Interviewer: We have a small binder of 65 residues, modelled against a HEAT repeat domain-containing protein from Paenibacillus. These are the two chains before any mutation.
Target: MYKELDTLLTDFQDADNYWYDVGCLTAEKLIKMFKQEDWNKFSDDLLTKSLGWQKRLAYCLGDGSNLVELKILLTLASVEDADLFEVCIDSLRSFTSEENKRIIRENRFIIDKVKEVIPKTGVVSRGIFHDFLDNIDEDFLN
Starting binder: SVLEELKKDPFFRKFEAIVKKEENLKRALKLAKRFAGSYKDPEIAGVVYDYFNALVKELEAKQKQ

This is the structural model for those sequences.
Amino acid sequence: MYKELDTLLTDFQDADNYWYDVGCLTAEKLIKMFKQEDWNKFSDDLLTKSLGWQKRLAYCLGDGSNLVELKILLTLASVEDADLFEVCIDSLRSFTSEENKRIIRENRFIIDKVKEVIPKTGVVSRGIFHDFLDNIDEDFLN
Amino acid sequence: SVLEELKKDPFFRKFEAIVKKEENLKRALKLAKRFAGSYKDPEIAGVVYDYFNALVKELEAKQKQ
Repeated sequence: MYKELDTLLTDFQDADNYWYDVGCLTAEKLIKMFKQEDWNKFSDDLLTKSLGWQKRLAYCLGDGSNLVELKILLTLASVEDADLFEVCIDSLRSFTSEENKRIIRENRFIIDKVKEVIPKTGVVSRGIFHDFLDNIDEDFLN
Repeated sequence: SVLEELKKDPFFRKFEAIVKKEENLKRALKLAKRFAGSYKDPEIAGVVYDYFNALVKELEAKQKQ
């Protein structure tokens, strides 16, 4: 399963709607079939991949019952790219259990960066970032 | 109100129906972002986003009774 997902993420077509509507569903099906060995390889190679690969992956993650997806999103959120960061924060909003929220709160660097970028972003993006902070009970002004 | 005028638009009503049918939280949150992004006026996009995001949160709360 790792090779199939890696190929899908690598061989992207330049069609955002196609990824959002079709490619993302295929990736979700492959992820459901992942064994621990697949997750280990995926995590080891994560930061060696292109930004396109990382953004396409981050968009598809969000299964609140899967702690590995949460950790991958937190790792990708540390990459210095504004678009990837927003995709990661958007996907993190799906992790709503108390255990997930506790883990997210422990990542102070990401929370501080959200607060820093809010004044520099557009209206919809700002709404997403504020929703992220609200989900984890963080006050934007403190 | 801007929202009342938007609700008269067939495309907005179609978006609303789609969001109400979506049961997966991840996909519903993504839909709210995509539908708001289809509006070029940032003030309209913000109103649309706030409405759909609140709708998604309301529906999620009802599912968890």
What does the site look like?

Designer: Everything here, structures and binding outcomes alike, is computed, so none of it should be read as a laboratory result. In the model, two binder helices lie on the target. From helix 3, the binder's K26 and R27 form salt bridges with the target's E28, R34 with D21, K30 with D90, and K33 with E86 and D90. K26 also reaches the backbone of C60, and L25 and L29 pack on S94 and R93. From helix 4, Y49 covers V124, G127 and I128 and hydrogen-bonds to R93, as does N53, while K57 pairs with D131 and bonds to N135. So the target offers a largely acidic face with a small greasy patch and one exposed arginine.

Interviewer: Take L29F, K33L and N53S together, two on helix 3 and one on helix 4. Should they go into the affinity-maturation round?

Designer: No; the set is predicted to undermine binding badly, and the template stays as it is. Before the change, the binder's L29 packs on the target's R93, K33 pairs with E86 and D90 while resting on I128, and N53 bonds to R93. Afterwards the model can't place the binder reliably. Leucine has no charge to offer two acids, which probably hurts, but the three changes can't be separated.

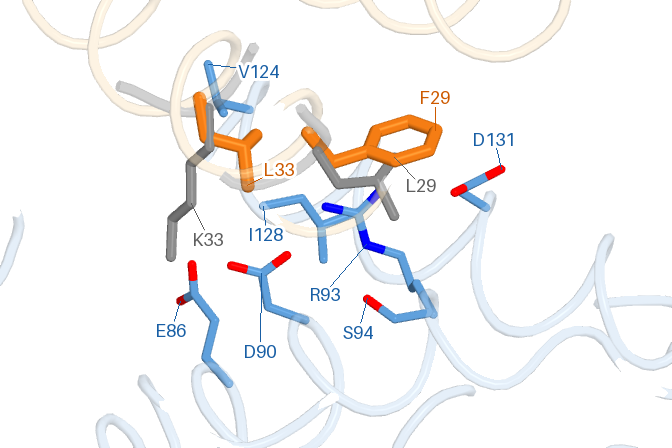
Close-up of K33L and L29F laid onto the earlier design's pose, with the old side chains gray, the new ones orange and the target's E86, D90, R93, S94, V124, I128 and D131 blue. The close-ups each come from a single predicted structure, whose polar contacts are dashed; the discussion ignores those that don't recur across predictions.

Interviewer: Next, K26R on helix 3 with V47A and N53F on helix 4. Would this variant be preferred over the template for engaging the target?

Designer: No, the template is predicted to bind much better, so it carries on. The binder's K26 holds the target's E28, the backbone of C60 and the surface of G62; N53 bonds to R93; V47 has no steady contact. No dependable pose survives. K26R keeps the positive charge, so the loss of a polar group in N53F is a more natural suspect, though this design alone can't settle it.

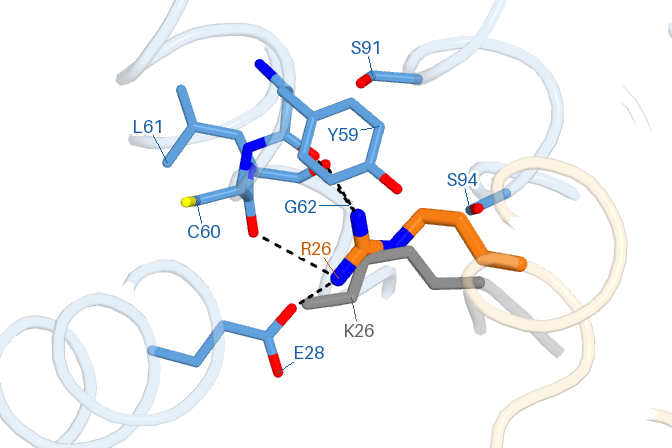
Close-up of K26R, with the target's E28, Y59, C60, L61, G62, S91 and S94.

Interviewer: My supervisor asked me to check K33F, Y49D and N53K as a set. Is that version a better binder than the template?

Designer: No, it's predicted to be a far poorer binder, and the template is kept. The binder's K33 gives up its charge opposite the target's E86 and D90. Y49, which lies over V124, G127 and I128, becomes a small acid, and N53 loses its amide beside R93. The placement falls apart in the model. An acid suits a greasy patch poorly, which may contribute, but no single change can be blamed.

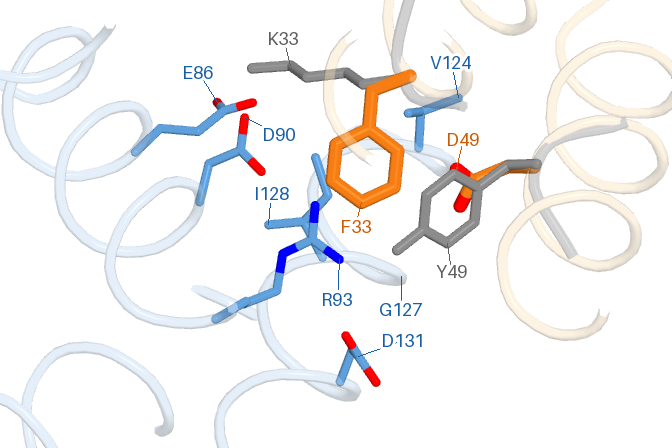
Close-up of K33F and Y49D laid onto the earlier design's pose, with the target's E86, D90, R93, V124, G127, I128 and D131.

Interviewer: Here is a single mutation, A45I on helix 4. Is it expected to keep, gain or lose binding?

Designer: It's likely to lose binding, by a plain margin in the predictions, so the template stands. The binder's A45 only grazes the target's V124, yet with isoleucine there the pose is no longer dependable. The likeliest reason is size: the longer side chain may not fit where alanine does.

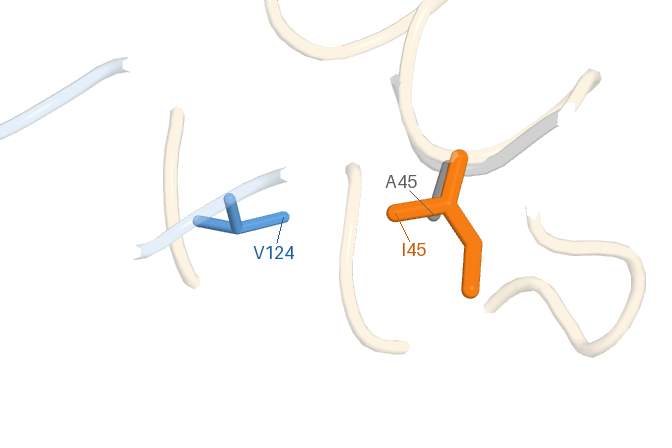
Close-up of A45I, with the target's V124.

Interviewer: What about K26N on helix 3 with Y49I on helix 4? Should the pair go into the affinity-maturation round?

Designer: No; it is expected to undermine binding severely, and the template is unchanged. In the template, the binder's K26 pairs with the target's E28 and bonds to the backbone of C60, while Y49 covers V124, G127 and I128 and bonds to R93. The new pair yields no reliable pose. Asparagine has no charge for E28 and isoleucine has no ring, so either could be at fault.

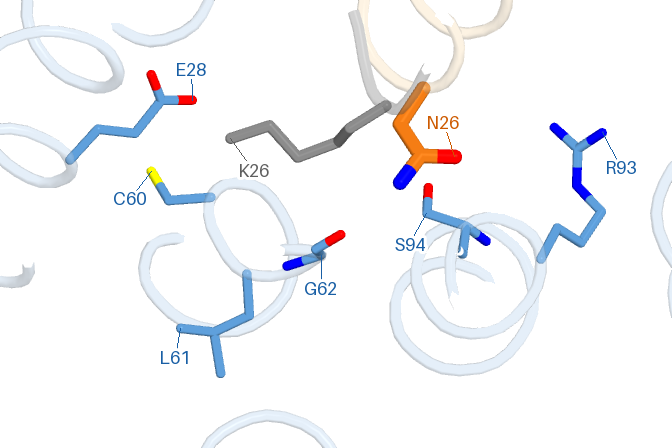
Close-up of K26N laid onto the earlier design's pose, with the target's E28, C60, L61, G62, R93 and S94.

Interviewer: R34E on helix 3 and P42Q at the start of helix 4: would that variant be preferred over the template?

Designer: No; neither is predicted to bind better, so the template is retained. The binder's R34 loses its salt bridge with the target's D21, but E34 picks up a hydrogen bond to Y59. P42 merely grazes V123, and Q42 bonds to that residue's backbone. The new polar contacts may offset the lost charge pair.

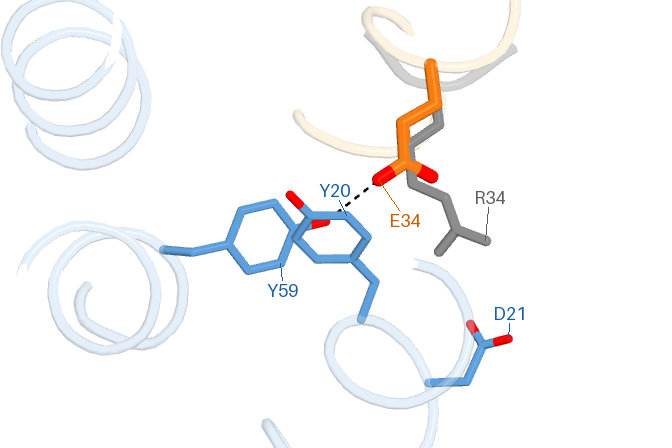
Close-up of R34E, with the target's Y20, D21 and Y59.

Interviewer: Now R13Q on helix 2 with K26R on helix 3. Is this version a better binder than the template?

Designer: Yes, it's predicted to be the better binder, and it becomes the new template. Residue 13 has no steady target contact before or after. At 26, the binder's arginine keeps the salt bridge with the target's E28, bonds to the backbone of Y59 instead of C60, and now rests on C60, L61 and G62. Arginine is larger than lysine and equally charged, which probably helps, although R13Q isn't tested separately.

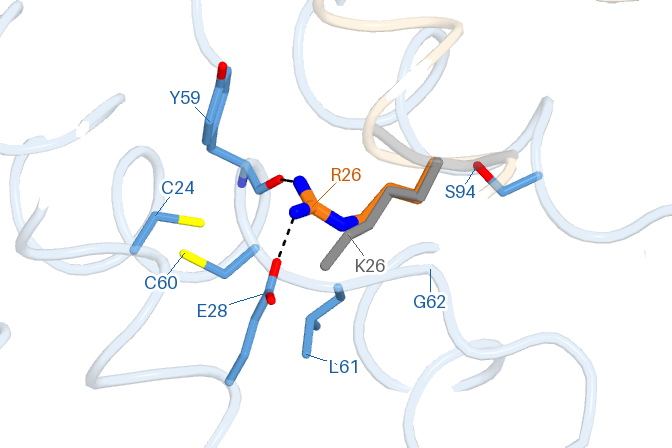
Close-up of K26R, with the target's C24, E28, Y59, C60, L61, G62 and S94.

Interviewer: Position 26 again, this time R26L alone. Is it expected to keep, gain or lose binding?

Designer: It's likely to lose binding heavily, according to the predictions, so R26 stays in the template. That arginine holds the target's E28, the backbone of Y59 and the surface of C60, L61 and G62. With leucine, the model finds no trustworthy arrangement. Leucine is greasy but uncharged, so the salt bridge and the hydrogen bond both become impossible, a likely cause of the drop.

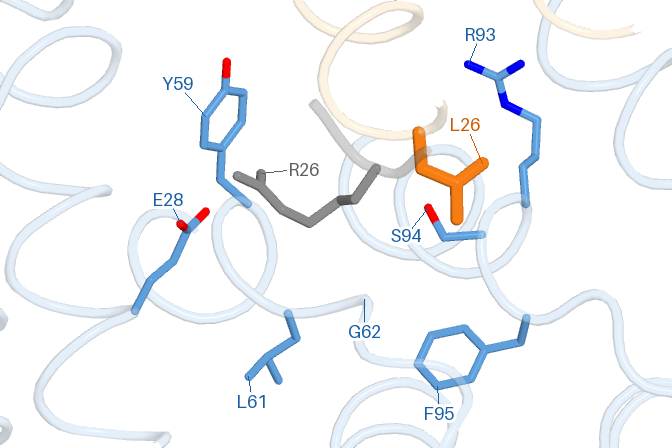
Close-up of R26L laid onto the earlier design's pose, with the target's E28, Y59, L61, G62, R93, S94 and F95.

Interviewer: N53W on helix 4, also on its own. Should it go into the affinity-maturation round?

Designer: No; it's predicted to undermine binding by a wide margin, and the template keeps N53. The binder's asparagine bonds to the target's R93, and tryptophan leaves the pose unresolved. Its bulk is the probable problem at a spot that holds a small polar residue. Since this mutation stands alone, the loss belongs to position 53.

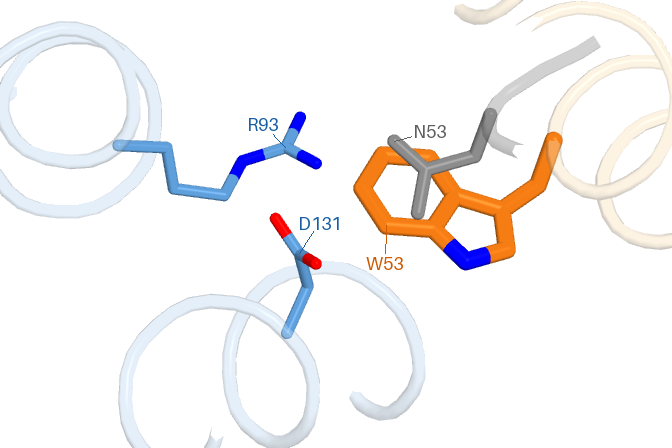
Close-up of N53W, with the target's R93 and D131.

Interviewer: Then three larger residues at once: R34F and A36Y on helix 3, G46F on helix 4. Would this variant be preferred over the template?

Designer: No, the template is predicted to bind far better and remains in place. The binder's R34 pairs with the target's D21, A36 packs on V124, and G46 lies at the edge of V123. None of these contacts can be modelled with confidence afterwards. Three added rings may simply need more room than the interface has, but the design doesn't show which one matters most.

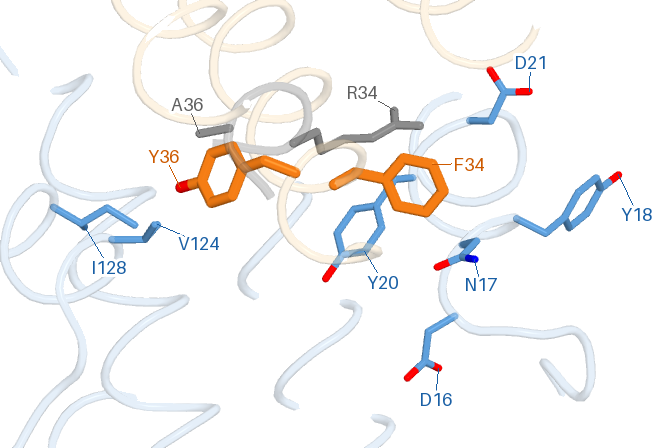
Close-up of R34F and A36Y, with the target's D16, N17, Y18, Y20, D21, V124 and I128.

Interviewer: Back to helix 3 with R26E. Is this version a better binder than the template?

Designer: No, it's predicted to be a much poorer binder, so R26 is kept again. The binder's arginine forms a salt bridge with the target's E28; glutamate puts a negative charge near another negative charge. Repulsion is the likely explanation for the lost pose.

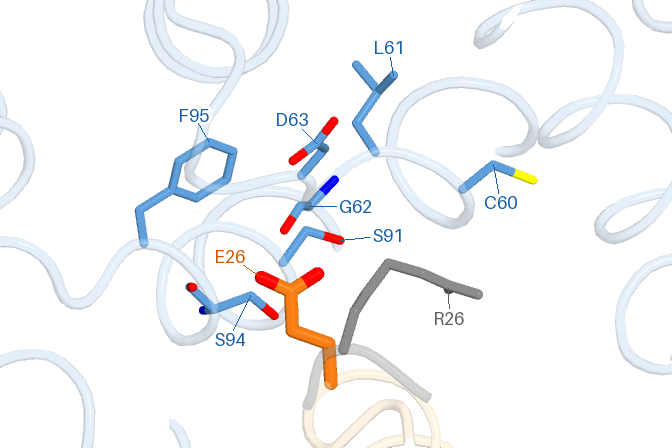
Close-up of R26E laid onto the earlier design's pose, with the target's C60, L61, G62, D63, S91, S94 and F95.

Interviewer: K30Q on helix 3 and P42L on helix 4: is the pair expected to keep, gain or lose binding?

Designer: It's likely to lose binding, and the predicted loss is large; the template is unaltered. The binder's K30 pairs with the target's D90, bonds to S91 and packs on Y59, whereas P42 has only a marginal touch on V123. No firm pose remains. Glutamine is polar but can't form the salt bridge, which makes K30Q the more plausible cause, short of proof while P42L is present.

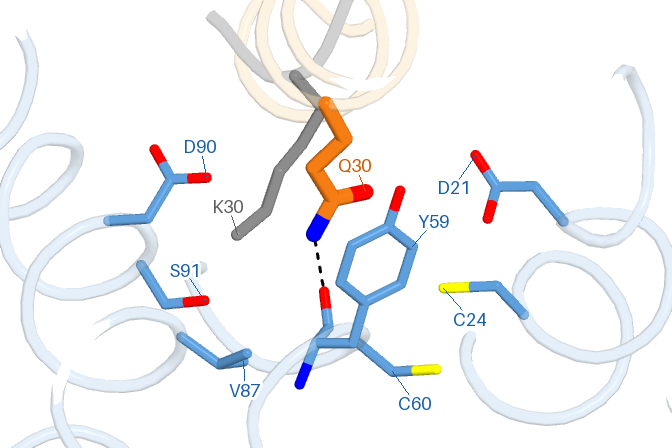
Close-up of K30Q, with the target's D21, C24, Y59, C60, V87, D90 and S91.

Interviewer: Y49F on helix 4 removes just one hydroxyl. Should it go into the affinity-maturation round?

Designer: Yes; it's predicted to improve binding, and F49 enters the template. The binder's Y49 loses its hydrogen bond to the target's R93, but the phenylalanine still covers V124, G127 and I128. Nearby, N53 keeps R93 and gains a bond to D131. A plain ring probably suits this greasy patch better than one carrying a hydroxyl.

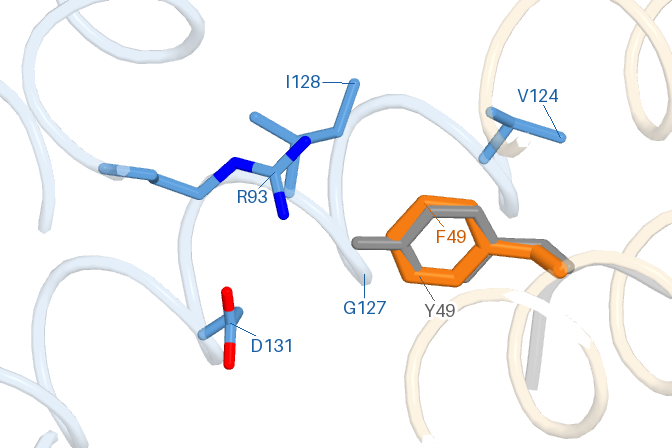
Close-up of Y49F, with the target's R93, V124, G127, I128 and D131.

Interviewer: Next come V19I on helix 2, E23K in the loop before helix 3, and R27K on helix 3. Would this variant be preferred over the template?

Designer: Yes, it's predicted to bind better, and all three mutations are carried forward. Residues 19 and 23 have no steady target contact either way. The binder's K27 keeps the salt bridge with the target's E28 but no longer packs on the target's L25. Around it, N24 gains a hydrogen bond to D63, and R26 a salt bridge with the same residue. Those gains may explain the improvement; swapping an acid for a lysine at 23 could also suit an acidic target. The contacts don't divide the credit.

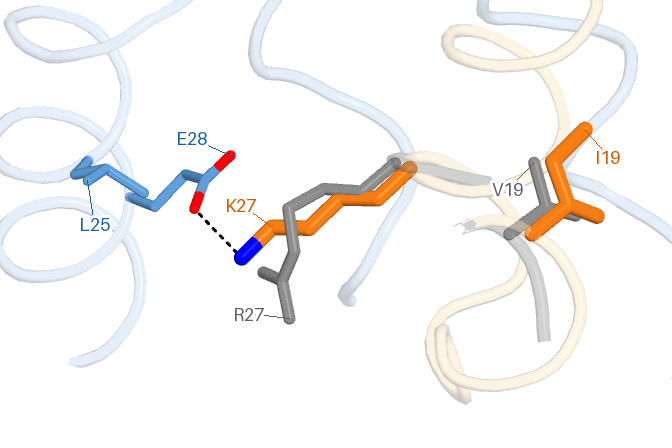
Close-up of R27K and V19I, with the target's L25 and E28.

Interviewer: K30V on helix 3, alone. Is this version a better binder than the template?

Designer: No, it's predicted to be a far poorer binder, and K30 stays. The binder's lysine pairs with the target's D90, bonds to S91 and packs on Y59. Valine can do neither of the polar jobs, and the pose is lost, probably for that reason. Here the loss can be assigned to position 30 itself.

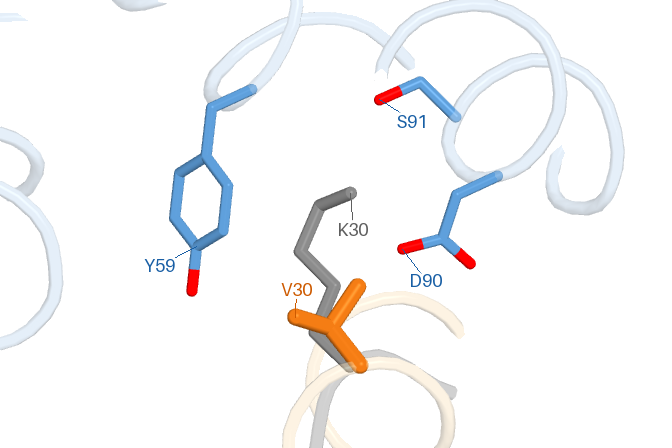
Close-up of K30V laid onto the earlier design's pose, with the target's Y59, D90 and S91.

Interviewer: E60S, near the far end of helix 4: is it expected to keep, gain or lose binding?

Designer: It's likely to keep it, with no predicted advantage, so the template retains E60. The binder's glutamate has a hydrogen bond to the target's T96, and serine makes no steady contact. That bond seems to contribute little.

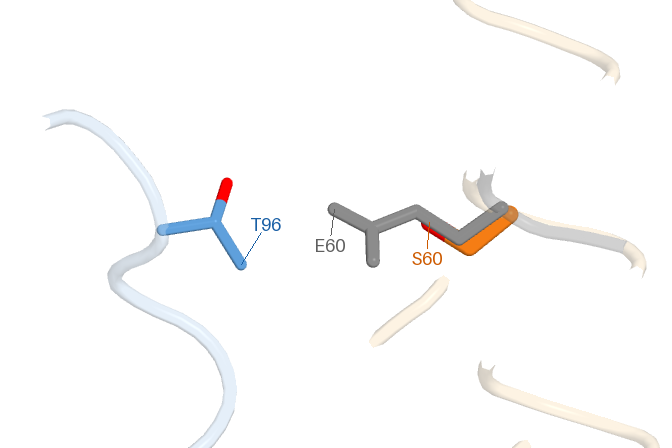
Close-up of E60S, with the target's T96.

Interviewer: And L29A with R34V, both on helix 3. Should they go into the affinity-maturation round?

Designer: No; together they're predicted to undermine binding strongly, and the template holds. The binder's L29 packs on the target's R93, and R34 pairs with D21. Alanine offers less surface and valine no charge, so both probably weaken the hold, but their shares are unknown. The model gives no reliable pose for the pair.

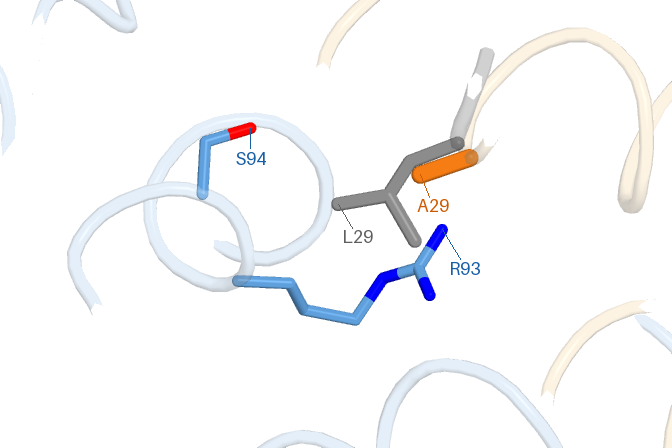
Close-up of L29A, with the target's R93 and S94.

Interviewer: Which design is the overall best, then?

Designer: The one carrying R13Q, V19I, E23K, K26R, R27K and Y49F. It's predicted to bind far better than the starting binder, and its interface is modelled with confidence.
Final binder: SVLEELKKDPFFQKFEAIIKKEKNLRKALKLAKRFAGSYKDPEIAGVVFDYFNALVKELEAKQKQ

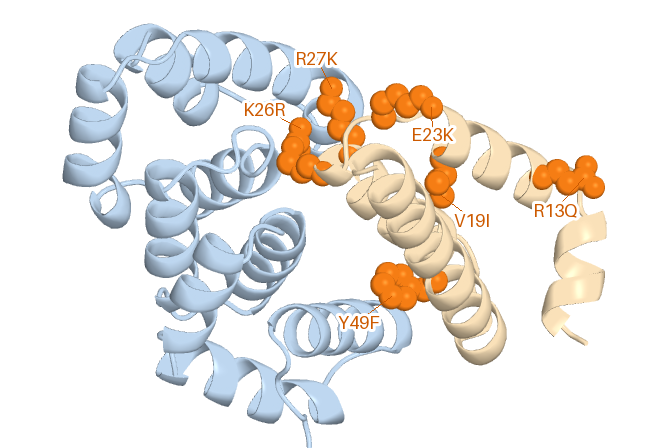
The whole final complex, with the target pale blue, the binder pale orange and the side chains that differ from the start shown as orange spheres.

Interviewer: What does this target want from a binder?

Designer: The predictions favor positive charge along helix 3, facing the target's acids. Position 26 is the clearest case: arginine serves E28 and D63, while leucine and glutamate each fail alone. Position 30 wants its lysine for D90 and S91, since valine fails alone. Lysine at 33 looks valuable opposite E86, but its replacements were only seen in company. Position 34 is less strict: glutamate is tolerated alongside P42Q, while phenylalanine and valine appear only in failing combinations.

On helix 4, position 49 favors a flat aromatic ring over V124, G127 and I128, and phenylalanine beats tyrosine. Position 53 favors asparagine, which reaches R93 and D131; tryptophan fails there alone, and serine, phenylalanine and lysine fail in combinations. Keep 45 small. K57, paired with D131, is never varied, so its importance is only inferred, and E60 looks dispensable.

Above all, avoid trading helix 3's charges for greasy or acidic side chains, and avoid adding bulk where the helices sit close to the target.